Interviewer: The target is a putative bacterial RNA polymerase sigma-E factor.

Target sequence: MDEIKLIDRIKHGDRRALDTLIKAYYQNIFAYFYYHTQNREISMDLTQEVFVKMVASIETYENRGKFRSWLFTIAANHLRNHWKYESRHEEYEFEEESENDITSSLENVTDSAELLNALSRIPTDQRDCIVLKYYYGFTSREIAEMLKVKEPTVKARIRYGLNKLSILLKGEETDGEEQ

Starting minibinder: SEKELLKALKKIFKEAIKKAVKIEEEEDDDDDDDGDEEVKRLVRMFLQYIPFYMMTGTPSVMEFLSYLLNV

This is the structural model for those sequences.
């Protein structure tokens, strides 16, 4: 019910309050990672790691009604560390998972798979800002504080990402549907 | 047919995304009222397809629309 009261109880060692808070946010954090990984197992691992980090850091959180953005700051930092690790090891290995999807690019691929793939083709920094703003409802200013970038950078990432997304949805075809 | 419905839905989402680009270019986010709310809702509906597909395992557009309209 009252998140400020829950956090106060957690800081006094109340483990049921901690379980309640984690349960309240678990699926929101899981969906956040799923937007980027489209992989349930990876998203579960990343989510669990975020809550471990949250528990380790909650004593330093100032309980003034900004827990949601504080938690998502941890998640966004964790996402970036995950991508940094992946690009250091194998940047182009993403294509192996798409090879499993490529067998579906033939006949059984519906146009709905195009909707899923469009978002995955947006650079991670741009996709993150779009999801944080349009799905989670954070303002560009809040996102800038979370990501430690300037607000115009957030707005530019959103503009570039949305523009690319609109192009990917219309795509390669000239259906002649302009008129 | 479901293909025609998906094509129409893609057009609606694409149009909403294009409007969202123009809104972000205006740099004046204090004016995000009436029209902005519908655009935000449509873009959010597009984004919701990903977690819907994750939870259901189905790419069916009719089931997605039923999910969004189910009240």
């Amino acid at each position: 019910m009252d998140e400020i009261k829950l956090i106060d109880r957690i800081k006094h060692g109340d483990r049921r309050a901690l379980d309640t808070l984690i349960k309240a946010y678990y699926q929101n954090i899981f969906a956040y990672f799923y937007y980027h990984t489209q992989n349930r197992e990876i998203s579960m691992d990343l989510t669990q790691e975020v809550f471990v980090k949250m528990v380790a850091s909650i004593e330093t959180y100032e309980n003034r009604g900004k827990f949601r953005s504080w938690l998502f700051t941890i998640a966004a930092n964790h996402l970036r560390n995950h991508w940094k690790y992946e690009s250091r090891h194998e940047e182009y290995e993403f294509e192996e998972e798409s090879e499993n999807d490529i067998t579906s690019s033939l006949e059984n691929v519906t146009d709905s798979a195009e909707l899923l793939n469009a978002l995955s083709r947006i650079p991670t920094d741009q996709r993150d800002c779009i999801v944080l703003k349009y799905y989670y409802g954070f303002t560009s200013r809040e996102i800038a504080e979370m990501l430690k970038v300037k607000e115009p950078t957030v707005k530019a990432r959103i503009r570039y990402g949305l523009n690319k997304l609109s192009i990917l949805l219309k795509g390669e075809e000239t259906d002649g549907e302009e008129q | 047919s479901e293909k025609e419905l998906l094509k129409a839905l893609k057009k609606i989402f694409k149009e909403a995304i294009k409007k969202a680009v123009k809104i972000e270019e205006e740099e004046d986010d204090d004016d995000d009222d009436d029209g902005d709310e519908e655009v935000k809702r449509l873009v959010r509906m597009f984004l919701q397809y990903i977690p819907f597909y994750m939870m259901t395992g189905t790419p069916s557009v009719m089931e997605f629309l039923s999910y969004l309209l189910n009240v």

Every structure and effect here is a prediction, with no binding measurements behind it.

The first variant changes the binder's K to D at position 10 and L to N at position 47. What happens?

Designer: A large predicted loss, with no reliable placement on the target. Originally, K10 in the first helix forms a salt bridge with target E114, while L47 in the second nestles among target Y35, L119, Y134 and Y135. Aspartate could repel E114, and asparagine suits that hydrophobic patch poorly, so either edit may be responsible.

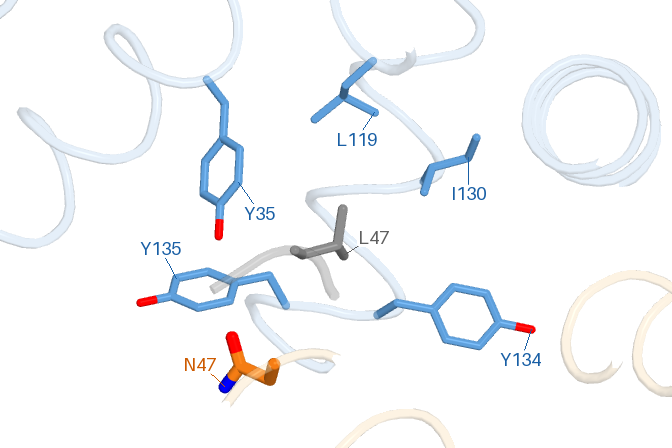
L to N at position 47, overlaid on the earlier pose near target Y35, L119, Y134 and Y135, with the old side chain gray, the new orange and the target blue. Each close-up shows one of several predicted models, with close polar atoms joined by dashes; the text goes by what most predictions agree on, which may be fewer bonds.

Interviewer: What about V to L at position 43 with M to W at position 54?

Designer: This is expected to be a weaker binder. Both sit in the second helix and keep their target partners: Y134 for position 43, F30 and Y34 for position 54. The bulkier side chains may fit less well, but the contacts don't settle it.

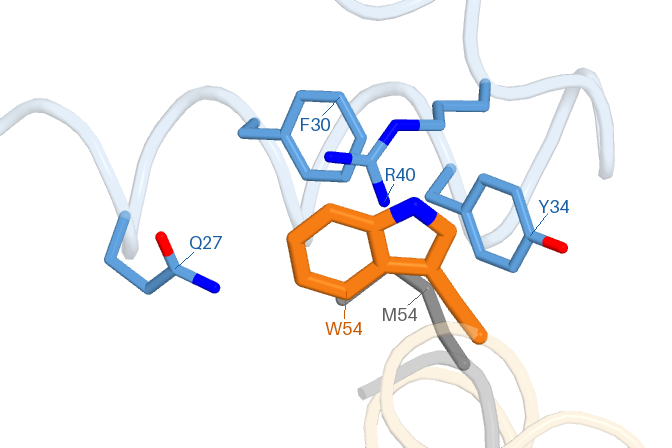
M to W at position 54, beside target F30 and Y34.

Interviewer: And V to G at position 21?

Designer: Predicted binding is about the same. V21, in the first helix, rests against target L162 and N163, whereas glycine only grazes R159 and L162. Binder K18 picks up target S166, which may compensate. The valine seems dispensable, but the starting design remains the running best.

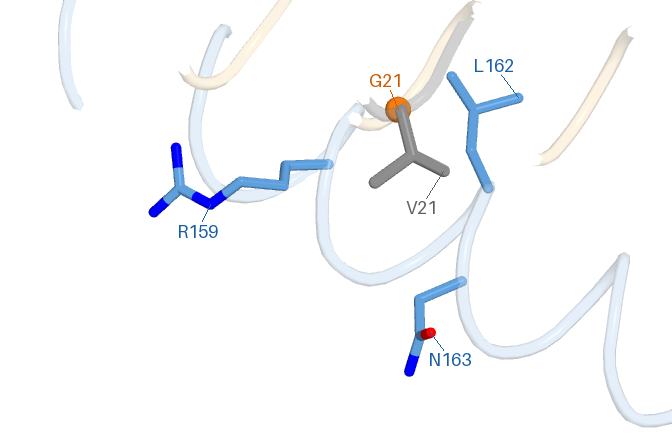
V to G at position 21, near target R159, L162 and N163.

Interviewer: How does L to D at position 47 fare?

Designer: It brings a large predicted loss by itself, and the binder has no dependable pose. A carboxylate would be costly to bury where leucine meets the target's tyrosines and L119. Together with the asparagine variant, this suggests the site needs a hydrophobic side chain.

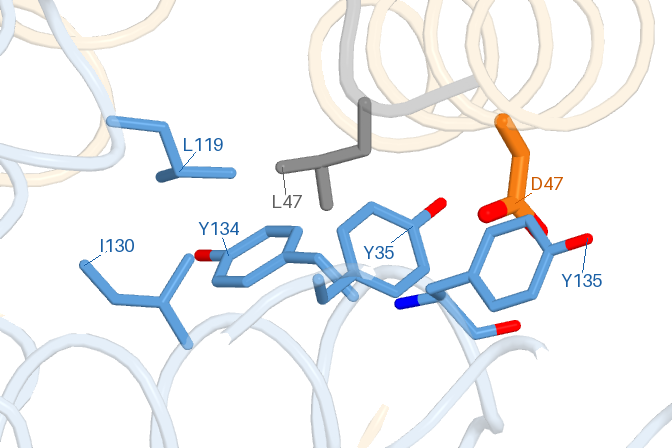
L to D at position 47, overlaid on the earlier pose among target Y35, L119, Y134 and Y135.

Interviewer: Take E to Q at position 24 and R to V at position 44.

Designer: A much weaker binder is expected, again without a trustworthy pose. E24, in the first helix, makes a salt bridge to target K133 and a hydrogen bond to Y134. R44, in the second, hydrogen-bonds to the backbone of target Y135. Glutamine lacks the charge and valine the hydrogen-bonding side chain, but their shares can't be separated.

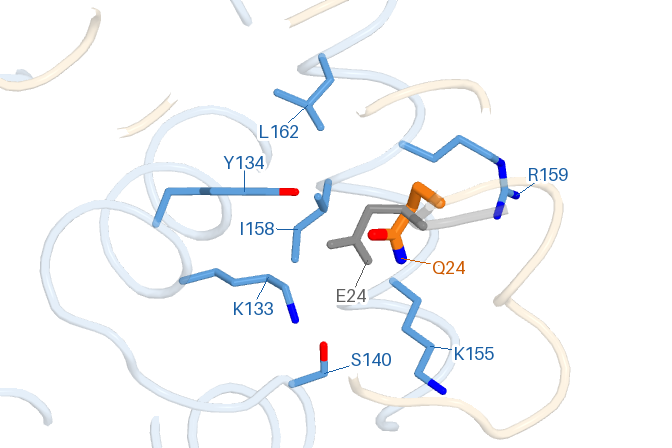
E to Q at position 24, with target K133, Y134, I158 and R159.

Interviewer: What comes of L to M at position 6 and Y to F at position 53?

Designer: A predicted gain, making this the running best. In the first helix, M6 keeps leucine's contacts with target D111 and S112 and also reaches L115. In the second, F53 lies against target L116 as tyrosine did. Binder K10 adds a salt bridge to target D111. Methionine's reach or the more hydrophobic ring could help, though neither edit is isolated.

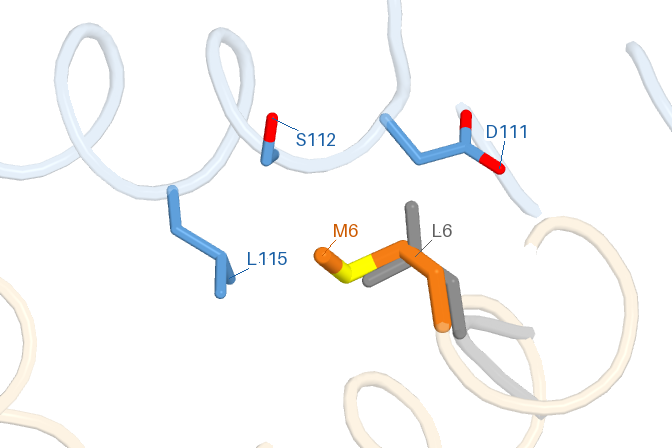
L to M at position 6, beside target D111, S112 and L115.

Interviewer: Then T to S at position 58 and V to Q at position 71?

Designer: This is expected to be a stronger binder, and both edits carry forward. These loop positions have no lasting contact with the target before or after, so the interface offers no explanation.

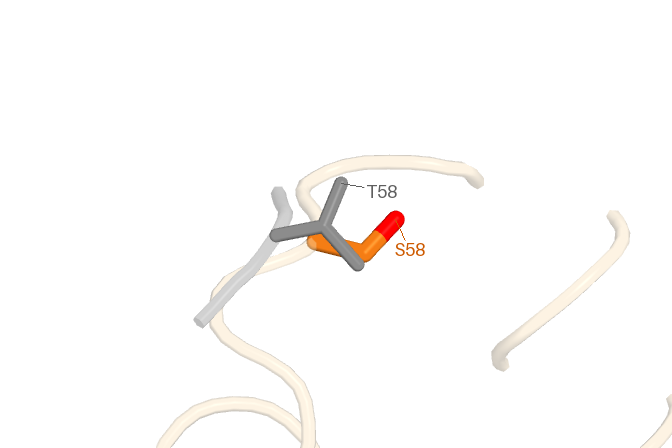
T to S at position 58, with no target residue close enough to show.

Interviewer: What does K to E at position 18 do?

Designer: It gives a predicted loss. K18, in the first helix, only brushes target S166, and glutamate forms a salt bridge with target K170. Meanwhile, binder Y49 loses its packing against target S112. That might outweigh the new charge pair, which evidently guarantees no improvement.

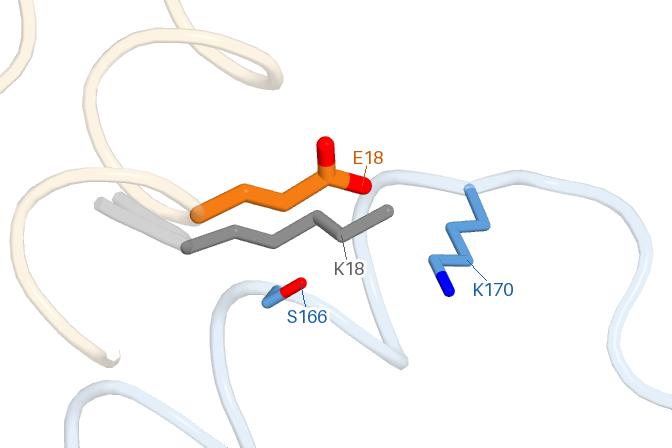
K to E at position 18, near target S166 and K170.

Interviewer: And R to L at position 44 with F to Q at position 53?

Designer: There is essentially no predicted change, so the running best stands. L44 still touches target Y135 but gives up the backbone hydrogen bond and the contact with Y134. Q53 still meets target L116. Binder A20 and Y49 also lose some packing. Neither the arginine nor the ring seems essential, which hints that E24 mattered in the earlier pair, although valine at 44 may behave differently from leucine.

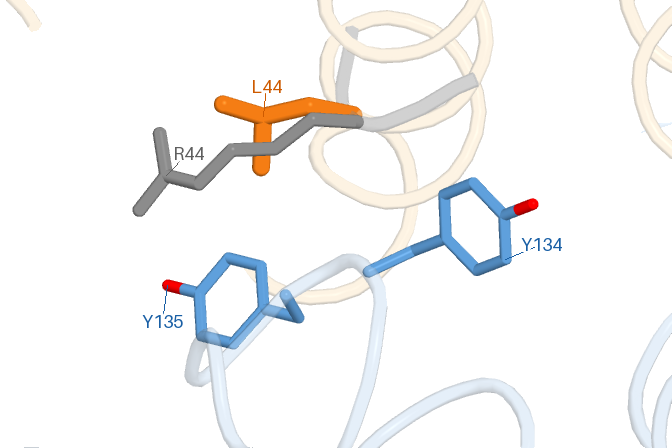
R to L at position 44, beside target Y134 and Y135.

Interviewer: How about V to T at position 43 and I to R at position 50?

Designer: The predicted loss is large, and no convincing pose emerges. I50, in the second helix, sits among target Y34, Y35, L116 and L119, where arginine would bring a long, charged side chain into hydrophobic surroundings. Threonine also puts a hydroxyl near target Y134, so both edits are suspects.

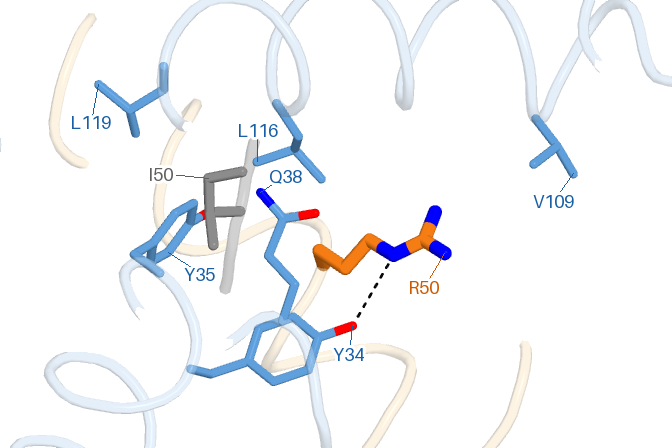
I to R at position 50, with target Y34, Y35, L116 and L119.

Interviewer: Consider I to V at position 17 with I to P at position 50.

Designer: That is expected to be a far weaker binder. V17, in the first helix, retains target L162, L165 and S166. P50 loses target L119, and binder P51 loses target Y135. Consecutive prolines could distort the helix, though the shorter side chain at 17 may contribute.

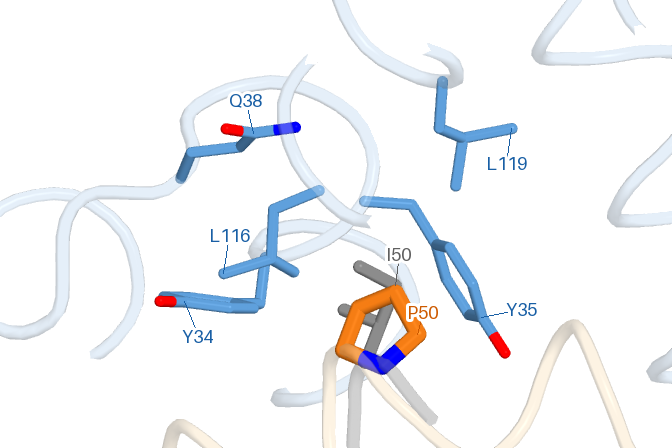
I to P at position 50, among target Y34, Y35, L116 and L119.

Interviewer: What about V to H at position 21 and I to M at position 50?

Designer: Another large predicted loss. H21 keeps target L162 and N163 and adds R159, while M50 keeps Y35, L116 and L119 but loses Y34. Isoleucine's branched shape may matter as well as its hydrophobicity. Still, every replacement at 50 comes with a second edit, and histidine could be a poor fit here.

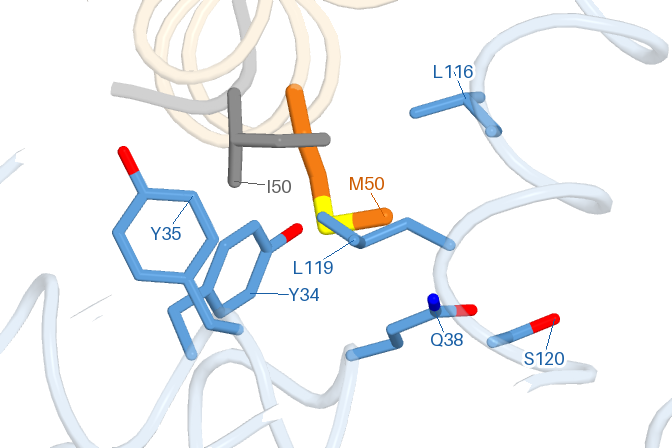
I to M at position 50, near target Y34, Y35, L116 and L119.

Interviewer: And P to L at position 51?

Designer: A predicted gain, and the new running best. Proline touches target Y35 and Y135, whereas leucine contacts A31 and Y35. Its neighbors shift too: binder I50 trades target Y34 and Y35 for L115, M54 loses target F30, and binder F13 gains target L115. Leucine probably helps by offering more hydrophobic surface and restoring a backbone NH to the second helix.

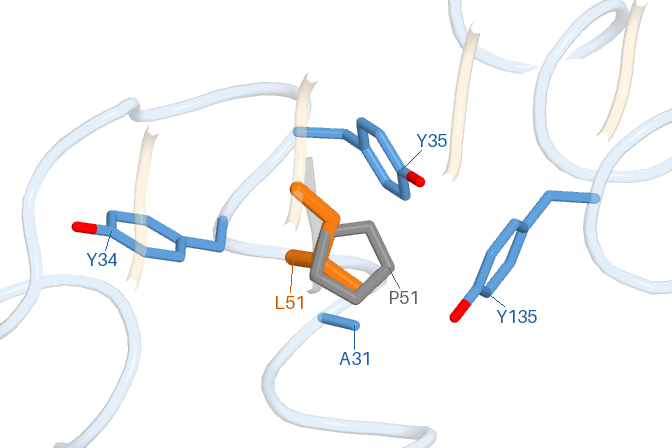
P to L at position 51, with target A31, Y34, Y35 and Y135.

Interviewer: What happens with K to A at position 14 and K to E at position 18?

Designer: Predicted binding holds about level, and neither edit is kept. K14, in the first helix, lies against target L169, while alanine only skims S166, L169 and E173. E18 again pairs with target K170, and again there is no overall benefit. Either the alanine or the changed running best could explain why the earlier loss doesn't recur.

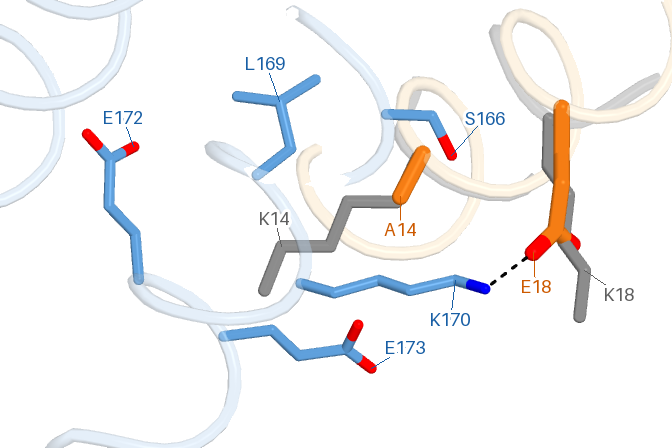
K to A at position 14 and K to E at position 18, near target S166, L169, K170 and E173.

Interviewer: How does R to E at position 41 turn out?

Designer: The prediction hardly moves, so the running best stays. Neither side chain at this second-helix position steadily engages the target, which probably explains why reversing the charge is tolerated.

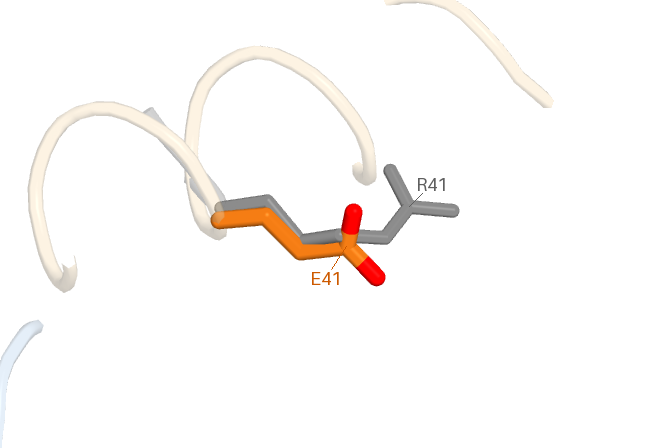
R to E at position 41, with no target residue near enough to draw.

Interviewer: And G to D at position 35 with L to K at position 69?

Designer: No appreciable change is predicted, and these aren't kept either. The positions, in the second and third helices, make no sustained target contact before or after.

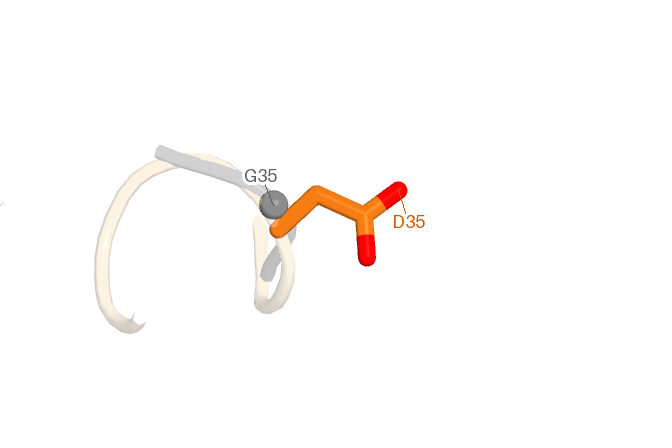
G to D at position 35, with no target residue in drawing range.

Interviewer: Which design is best overall?

Designer: The one carrying M6, L51, F53, S58 and Q71. It is expected to be a much stronger binder than the start, and its interface is predicted with confidence.

Final sequence: SEKELMKALKKIFKEAIKKAVKIEEEEDDDDDDDGDEEVKRLVRMFLQYILFFMMTGSPSVMEFLSYLLNQ

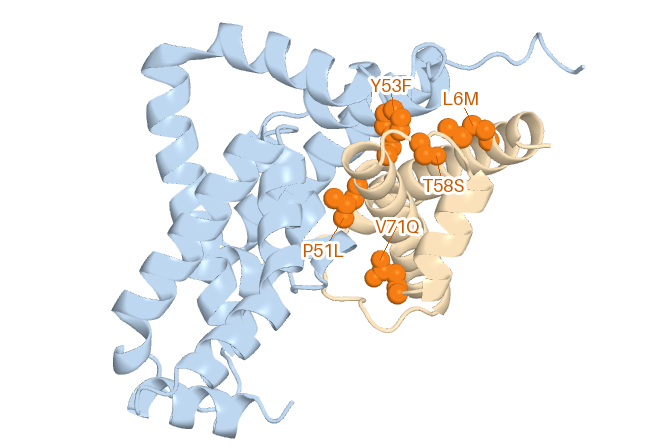
The final complex, with the target pale blue, the binder pale orange and side chains that differ from the start as orange spheres.

Interviewer: What does this target want from a binder?

Designer: The predictions favor a hydrophobic face on the second helix: leucine at 47 against target Y35, L119, Y134 and Y135, leucine rather than proline at 51 against A31 and Y35, and probably isoleucine at 50 against L115, L116 and L119. Binder V43, F46 and M54 extend that face.

On the first helix, the modelled interface has hydrophobic I17 against target L165, positive K10 facing target D111 and E114, and negative E24 facing target K133, though none is changed alone. M6 with F53 is favored as a pair, as is S58 with Q71, for unclear reasons. Binder positions 21, 41, 44 and 53 allow some latitude.

The predictions argue against polar or charged side chains at 47 and, less certainly, against replacing I50, enlarging 43 and 54 together, or removing the charges at 10 and 24. They give no reason to add glutamate at 18 just for its salt bridge.